The surface in question was one face of a CBS domain-containing protein from Bacillota, and the binder laid three of its helices and a loop across it. Most of that face was helical. At one end was a shallow, greasy stretch with an aromatic ring and small side chains beside it. In the middle ran a longer row of leucines and an isoleucine, and near that row two arginines brought positive charge. CBS domains are regulatory modules, and many of them bind adenine nucleotides. Both the structures and the verdicts on binding in this talk were computed, each verdict resting on a modelled estimate of the interface, and nothing was measured at the bench.

The target, as modelled: MNIAFFLLPKKDVIHLNINSTMRQALERMKYHRYTSVPIIDDDGKYVGVLTEGDLLWKMKNSPELTFMNTQKIPLKDIERHSFNIPVNVDAQMEDLFSYATEQNFVSVVDDNGIFIGIVRRSEIIKYCLNLLNSSHYFPTPKMKDRNSERSLSLT
The binder we started from, 74 residues long: DDDEEDEFDREEVRENLKRLYRIAAVMYDRAMQRGDKEAAKAFDAALELLEMAMDKGYGDFDEEELEVFMEALQ

Structure prediction before any mutation:
Amino acid sequence: MNIAFFLLPKKDVIHLNINSTMRQALERMKYHRYTSVPIIDDDGKYVGVLTEGDLLWKMKNSPELTFMNTQKIPLKDIERHSFNIPVNVDAQMEDLFSYATEQNFVSVVDDNGIFIGIVRRSEIIKYCLNLLNSSHYFPTPKMKDRNSERSLSLT
Amino acid sequence: DDDEEDEFDREEVRENLKRLYRIAAVMYDRAMQRGDKEAAKAFDAALELLEMAMDKGYGDFDEEELEVFMEALQ
Repeated sequence: MNIAFFLLPKKDVIHLNINSTMRQALERMKYHRYTSVPIIDDDGKYVGVLTEGDLLWKMKNSPELTFMNTQKIPLKDIERHSFNIPVNVDAQMEDLFSYATEQNFVSVVDDNGIFIGIVRRSEIIKYCLNLLNSSHYFPTPKMKDRNSERSLSLT
Repeated sequence: DDDEEDEFDREEVRENLKRLYRIAAVMYDRAMQRGDKEAAKAFDAALELLEMAMDKGYGDFDEEELEVFMEALQ
């Protein structure tokens, strides 16, 4: 199923502009308790993701930086370690299953790289499990049912 | 109150994950047998997601995500 049906649109997603300050990022993330947020540019194009870890490391690596002077630090001066690779709005939900193993959400862009929203990991998981449950597969509960099966191992 | 305590039913969640894992494994095998590479890829990713839930701990999933696993009984 197309991911657009599951989209949390940009207007409902807390995001940052790349030209903001560290203080503005701290304020937005504190208020909403988000551990990571999308970053866009002035044209609305997706730039990447800022995490609480990125902010923490910036503080630890900057001896003169305090919470009182974070307005002096441009967001673009903060090294980012997670890149939350976006998908195009034409993607299918099945394409997102592997993203859910690495990310709490998937950022969605149009053909011009414009950020249009996210798909939350909870929606990806829900879709996946509903797909499995909707299969008409009813294994018999016999005790010897493939007990010794060489199922491709659960390693 | 107890309905909000779905997380306290971790044993039930674990059993659901095992059931769904076996279903996904069968669906993967069937997709491979019929040469449906896109379906096989999707079910392979589903197997990995279920392994994360079973083996790497629920600490990687928030409460909403854990509720989704519980609701999969429906």

In the starting design, the binder's second helix set L20, I23 and A24 against the target's L132, while R19 hydrogen-bonded to N133. The third helix placed A42 and A45 on the target's F97, F43 on L131 and L132, and L49 on A100 and T101. The fourth helix brought acids to the arginines, with E64 paired to R120 and E65 to R121, and its V68 and F69 covered I125. Between those helices, F61 lay over R121 and I125, and the backbone of D60 hydrogen-bonded to R121. This was the first current lead.

The first mutant carried two substitutions in the third helix, F43->A and A45->I. It was predicted to bind worse than the current lead. Binder F43 had covered the target's L131 and L132, and alanine kept only a faint touch on L132. At 45, the contact with F97 survived, but the one with S98 gave way to C128. The pose moved, with binder M27 reaching L132 as L20 left it. Losing the large aromatic side chain probably cost greasy contact, though the two substitutions can't be separated. The starting design remained the lead.

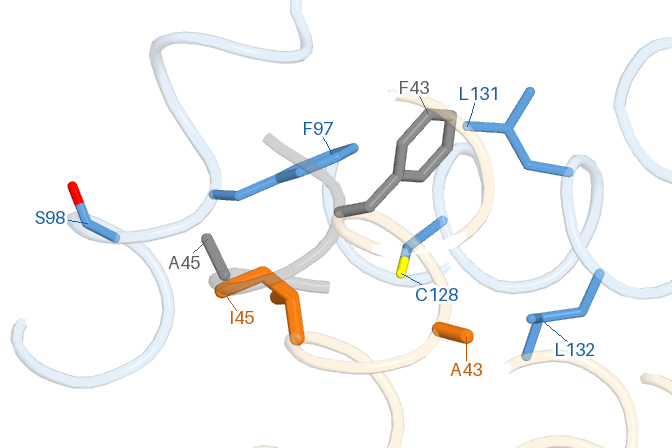
F43->A and A45->I near the target's F97, S98, C128, L131 and L132, with old side chains in gray, new ones in orange and the target's residues in blue. Only one of the repeated predictions is pictured each time, with dashes for its possible hydrogen bonds; the description keeps to bonds found in a majority of the models.

Next came E65->M, in the fourth helix. Computed binding went down. The glutamate had formed a salt bridge with the target's R121 and had also touched S122 and I125. With methionine the model gave no pose firm enough to read contacts from. Methionine is greasy but uncharged, so the likely loss was the charge pairing with R121. The current lead kept its glutamate.

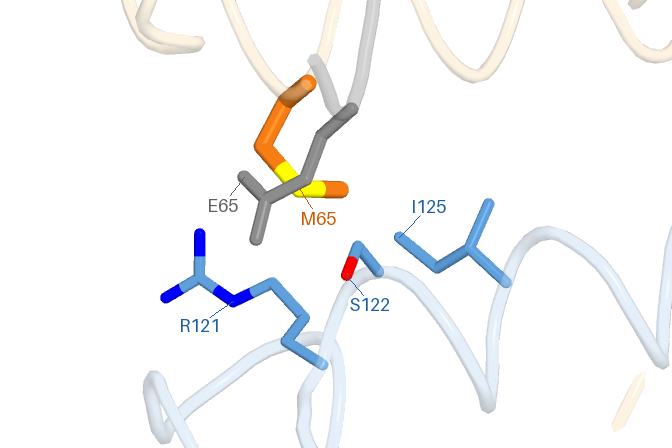
E65->M beside the target's R121, S122 and I125.

The following mutant had a single substitution in the second helix, A24->G. It was predicted to be tolerated, with binding about level with the current lead. Alanine had rested on the target's L132, and glycine, having no side chain to speak of, left only a trace of that contact. The methyl group seems to have contributed little in this setting. With no gain to carry forward, A24 stayed.

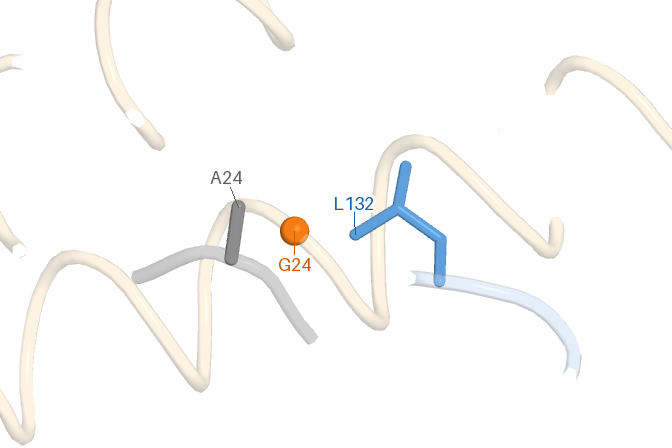
A24->G facing the target's L132.

In the third helix, A46->F was then made on the same lead. This substitution was predicted to be strongly damaging. The alanine had only grazed the target's F97 and C128, and the phenylalanine mutant yielded no dependable arrangement at the interface. A ring is far bulkier than a methyl group, and it may have been too large for the space there, but the contacts can't confirm that. The lead was unchanged.

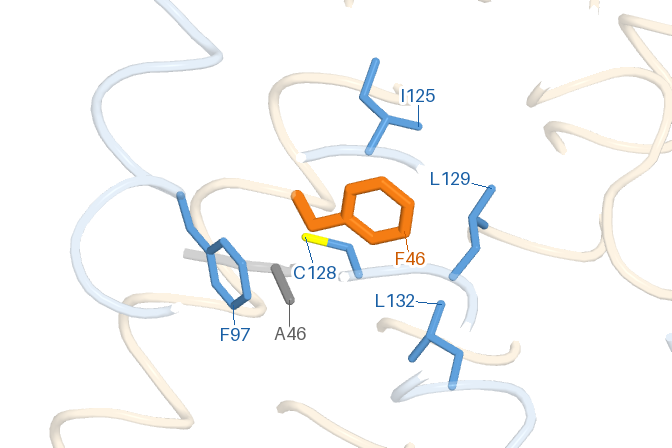
A46->F near the target's F97, I125, C128, L129 and L132.

Another mutant paired L49->Y in the third helix with F69->I in the fourth. Together they were predicted to diminish binding by a large margin. Binder L49 had sat on the target's A100 and T101, and F69 on I125 and L129. Neither new contact could be read with any trust. Tyrosine brought extra bulk and a polar hydroxyl to a leucine site, while isoleucine gave up an aromatic ring, and either might have hurt. The pair was not carried forward.

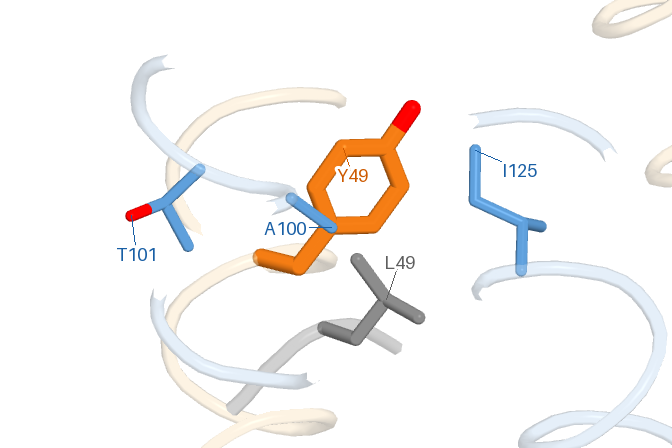
L49->Y, with the target's A100, T101 and I125 drawn.

The next pair, A46->S and E51->P, was again in the third helix. The mutant was predicted to destabilize the complex severely. A46 had made only slight contact with the target's F97 and C128, and E51 had no steady partner on the target, so there was little direct contact to lose. Proline is a poor fit inside a helix, and a disturbed helix is the likelier explanation, although the serine was never tested by itself. The model offered no reliable pose to check this against, and the starting design was still the lead.

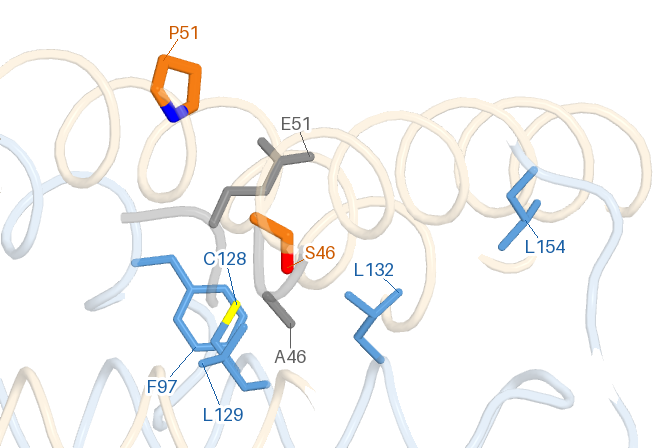
A46->S and E51->P, with the target's F97, C128, L129, L132 and L154 drawn.

L49 came up again, this time alone, as L49->V. Computed binding went down sharply. The leucine's place was on the target's A100 and T101, and with valine the predicted placement was too uncertain to interpret. Valine is just as greasy but smaller, so leucine's extra reach probably mattered. Here the substitution stood by itself, so the fall belongs to it. L49 was retained.

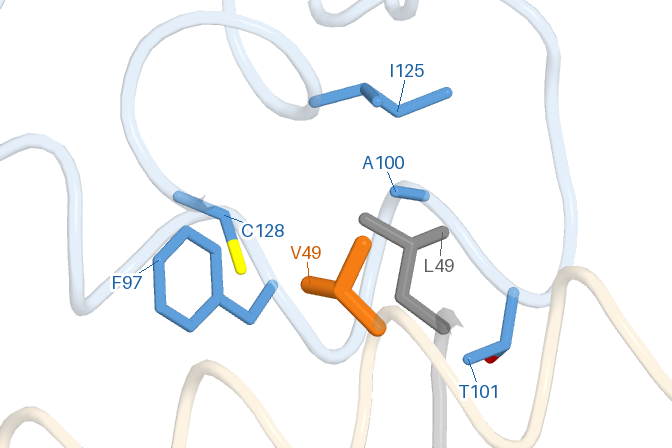
L49->V near the target's F97, A100, T101, I125 and C128.

Back in the second helix, A24->I was made on the current lead. It was predicted to bind far worse. Where the alanine had rested on the target's L132, the isoleucine gave no trustworthy contact at all. Glycine had been accepted at this position, so the trouble was probably the added bulk. The alanine stayed in the lead.

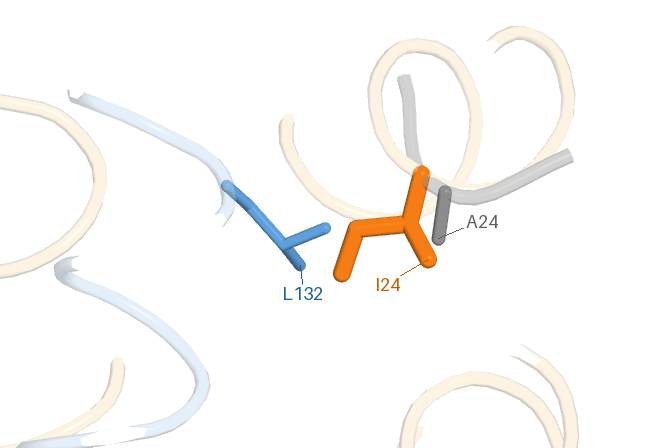
A24->I, with the mutant laid onto the earlier design's pose, facing the target's L132.

The next substitution was E65->D, in the fourth helix. It was predicted to boost binding. The shorter acid kept its salt bridge with the target's R121 and its contact with I125, and its side chain gained a hydrogen bond to the backbone of S122. The pose shifted, and binder R30 came away from the target's Y137. Keeping the negative charge seems to have been what aspartate had and methionine lacked. This mutant became the current lead, so what followed was built on D65.

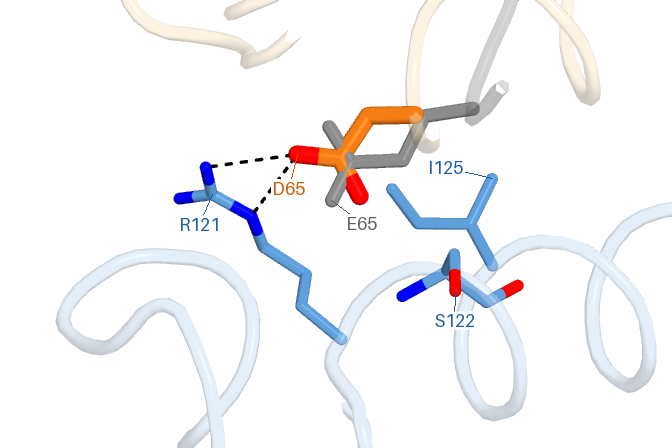
E65->D beside the target's R121, S122 and I125.

On that new lead, A45->F was introduced in the third helix. The substitution was predicted to be highly damaging. The alanine had touched the target's F97 and S98, and the phenylalanine left no pose worth reading. Two aromatic rings can stack well, but here the larger side chain probably asked for more room than the site had. The lead kept A45.

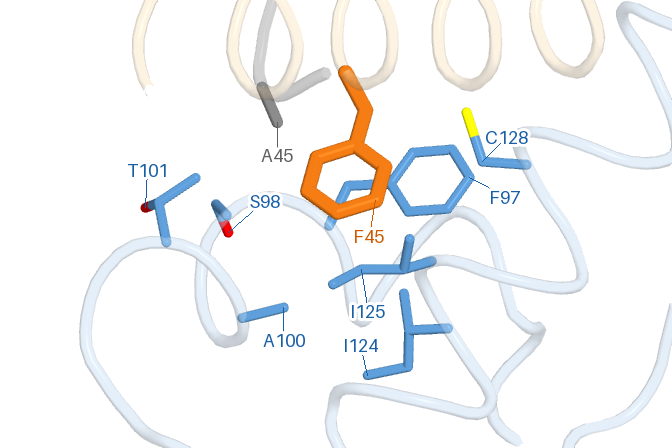
A45->F, with the target's F97, S98, A100, T101, I124, I125 and C128 drawn.

A24->G then returned, now in the D65 background. This time it was predicted to bind worse than the current lead. Contact with the target's L132 thinned as before, but the pose also moved: binder I23 lost L132, and R22 picked up M143. The same substitution had been neutral in the starting design, so its cost appears to depend on the surrounding pose. A24 stayed in place.

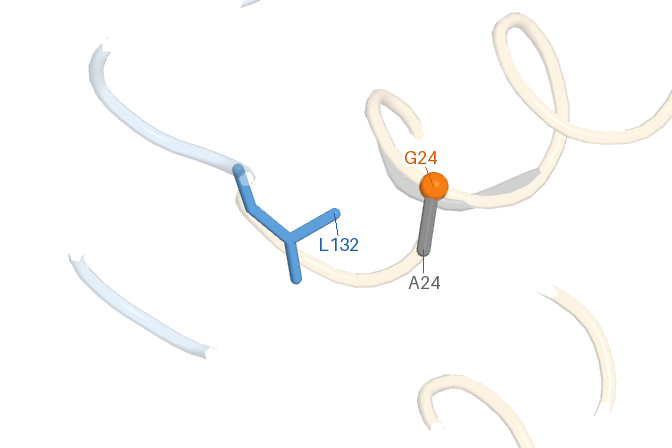
A24->G, with the old binder laid onto the new pose, facing the target's L132.

Another double mutant combined L20->F in the second helix with L50->A in the third. It was predicted to destabilize the complex by a wide margin. In the lead, L20 lay on the target's L132 and N133, while L50 only brushed L129 and L132. No contact of the new side chains could be trusted. One substitution added bulk and the other removed it, so either could have upset the fit between helices and target. Both leucines were kept.

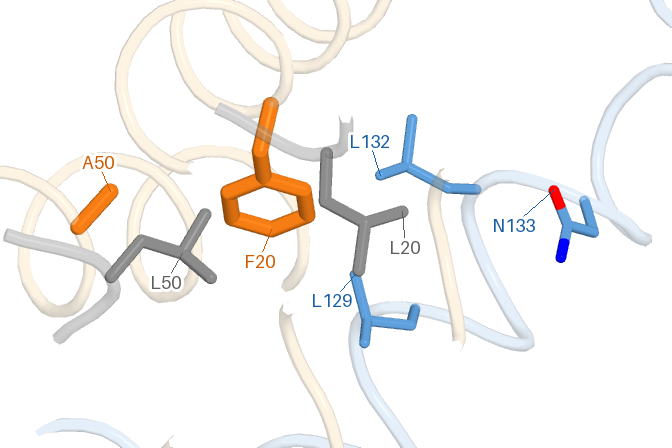
L20->F and L50->A near the target's L129, L132 and N133.

A46->L and V68->L followed as a pair, one in the third helix and one in the fourth. Together they were predicted to be advantageous. The new L46 settled on the target's L129 and L132, where A46 had only skimmed F97 and C128. L68 kept the valine's three neighbors, S122, I125 and K126. The pose shifted: binder M27 gained L132, K41 gained F97 and A42 gained C128, while R19 lost its hydrogen bond to N133, and L20 and A24 left L132. More greasy surface facing the target's leucines is a reasonable explanation, but the two substitutions were never separated. Both entered the current lead, alongside D65.

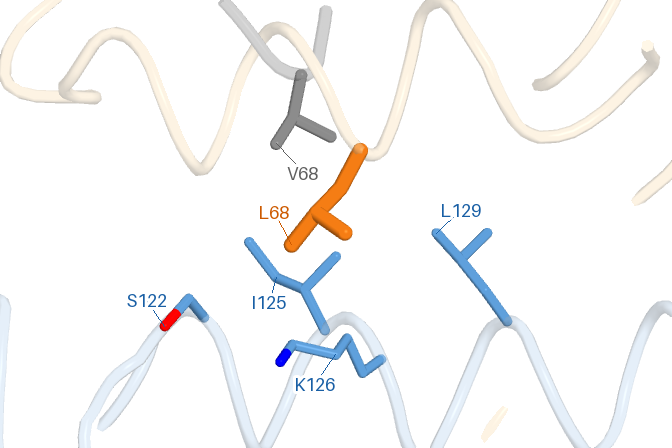
V68->L, with the old binder laid onto the new pose, near the target's S122, I125, K126 and L129.

In the third helix, A45->E and L49->I were then made together. Computed binding dropped steeply. A45 had touched the target's F97, and L49 had covered A100 and T101, but the mutant's interface could not be resolved with confidence. Glutamate would have put a charge against a greasy ring, an unfavorable match. Isoleucine has leucine's size but a different shape, so it may have contributed as well. The lead stood.

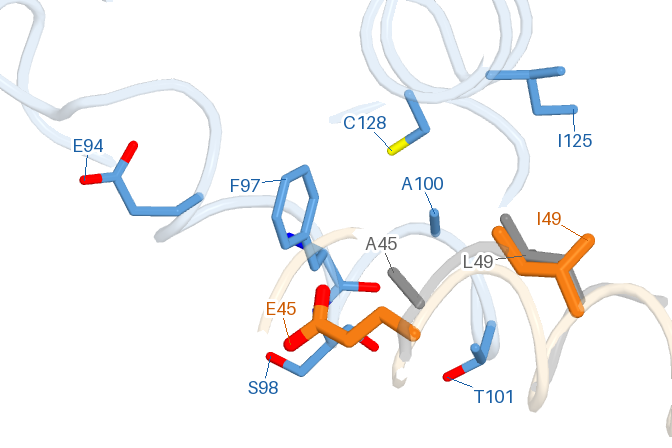
A45->E and L49->I, with the mutant laid onto the earlier design's pose, near the target's E94, F97, S98, A100, T101, I125 and C128.

E71->K was a single substitution in the fourth helix. It was predicted to be neutral, leaving binding about where it was. Neither the glutamate nor the lysine had a steady contact with the target, which fits the lack of effect even though the charge was reversed. The current lead still carried E71.

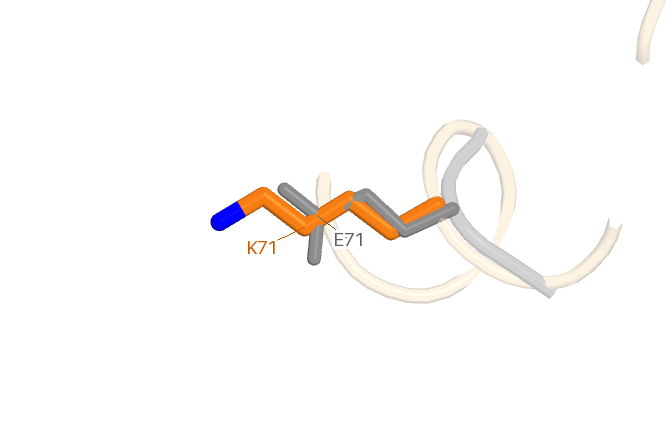
E71->K, with no target residue close enough to be drawn.

The next mutant joined Y21->M in the second helix to M52->F in the third. It was predicted to bind far worse. Position 21 had no steady contact with the target before or after, and F52 still lay on T101, just as M52 had. Elsewhere, binder E48 lost T101, and D60 lost a salt bridge with R121. Those losses go with the fall, but they don't show which substitution set it off. The lead was not altered.

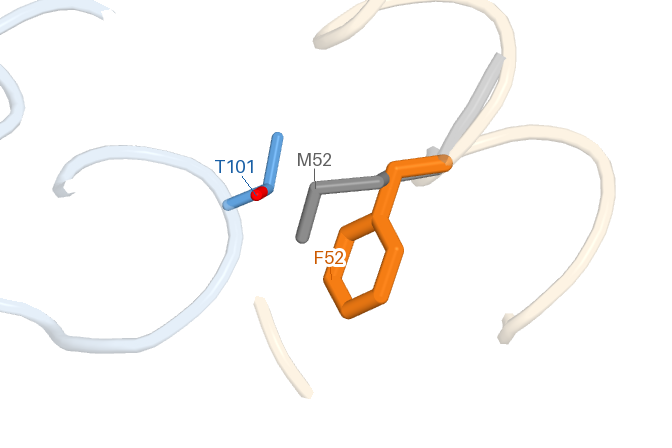
M52->F, with the old binder laid onto the new pose, beside the target's T101.

E12->L and A42->L were tested together, in the second and third helices. The pair was predicted to be severely damaging. E12 had no steady partner on the target, and neither did L12. At 42, leucine actually touched more of the target than alanine had, meeting E94, F97 and L131 where alanine had met F97 and C128. But the pose shifted, and binder K41 lost F97, F43 lost L131 and E48 lost T101. The bulkier side chain may have pushed its neighbors off, though E12->L can't be excluded as a cause. A42 remained in the lead.

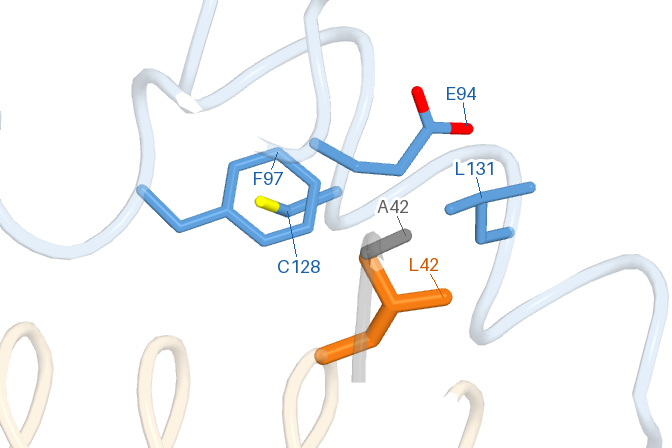
A42->L near the target's E94, F97, C128 and L131.

D65->E and E71->K were then combined in the fourth helix. The mutant was predicted to bind better than the current lead. In that lead, D65 had been left touching only I125. The restored glutamate met R121, S122 and I125 and formed a salt bridge with R121, while K71 still had no steady contact. L46 lost L132, and D60 lost its salt bridge with R121. E71->K had been neutral by itself on this same lead, so the gain points to the glutamate, or to the two acting together. Its longer side chain probably reached the arginine better in this shifted pose. Both substitutions were carried into the lead.

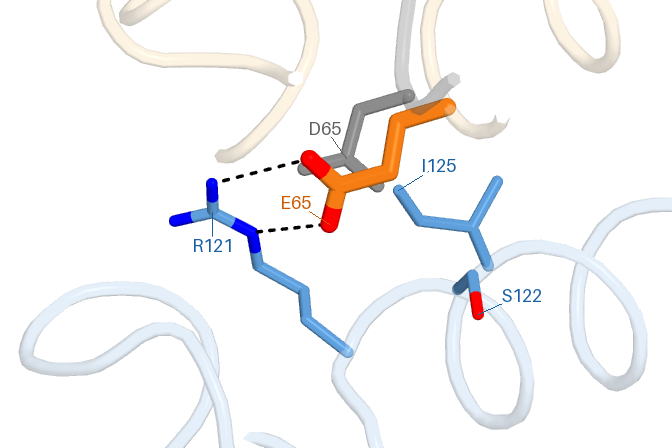
D65->E beside the target's R121, S122 and I125.

That mutant was the best design overall, and it was predicted to bind far better than the starting one. It differed from the start by A46->L, V68->L and E71->K, with position 65 back to glutamate. In its modelled interface, L46 sat on the target's L129, L68 on S122, I125 and K126, and M27 on L132, S135 and Y137. E38 also hydrogen-bonded to the target's Y127, despite having the like-charged E94 close by.

The final design: DDDEEDEFDREEVRENLKRLYRIAAVMYDRAMQRGDKEAAKAFDALLELLEMAMDKGYGDFDEEELELFMKALQ

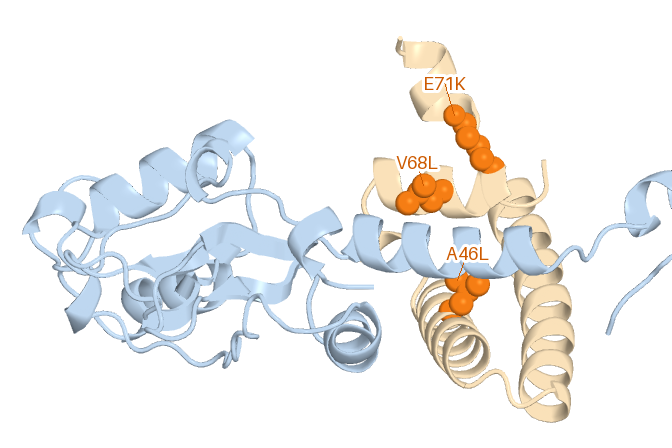
The whole final complex, with the target in pale blue, the binder in pale orange, and the side chains that differ from the start shown as orange spheres.

So what does this target want from a binder? Around the target's F97, A100 and T101, the predictions favor a close fit made of small and medium greasy side chains. L49 is the clearest case: valine alone was strongly damaging, and tyrosine and isoleucine each failed in company. At A45, phenylalanine alone was far worse, and isoleucine and glutamate appeared only in losing pairs, so alanine is the safest choice. A42 also looks best left small, though leucine there was tested only together with E12->L.

Along the target's leucine row, the predictions favor greasy contact, but of the right size. Leucine at 46 belonged to a winning pair, while phenylalanine there was badly damaging. F43 and L20 are worth keeping, with some doubt, since each was replaced only as part of a pair. A24 should stay small: isoleucine was far worse, and glycine ranged from neutral to harmful depending on the background.

Near the target's R120 and R121, the predictions favor acids. Position 65 needs a negative charge, and whether aspartate or glutamate serves better depends on the pose. E64, which pairs with R120, was never varied, and its contact is a good reason to leave it alone. Beside them, leucine at 68 suits I125, though its own share of the gain is unknown.

Away from the contacts, position 71 accepted either charge. What to avoid is bulk forced into the tight spots on the third helix, the loss of the acid facing R121, and, more tentatively, a proline within a helix that carries so much of the interface.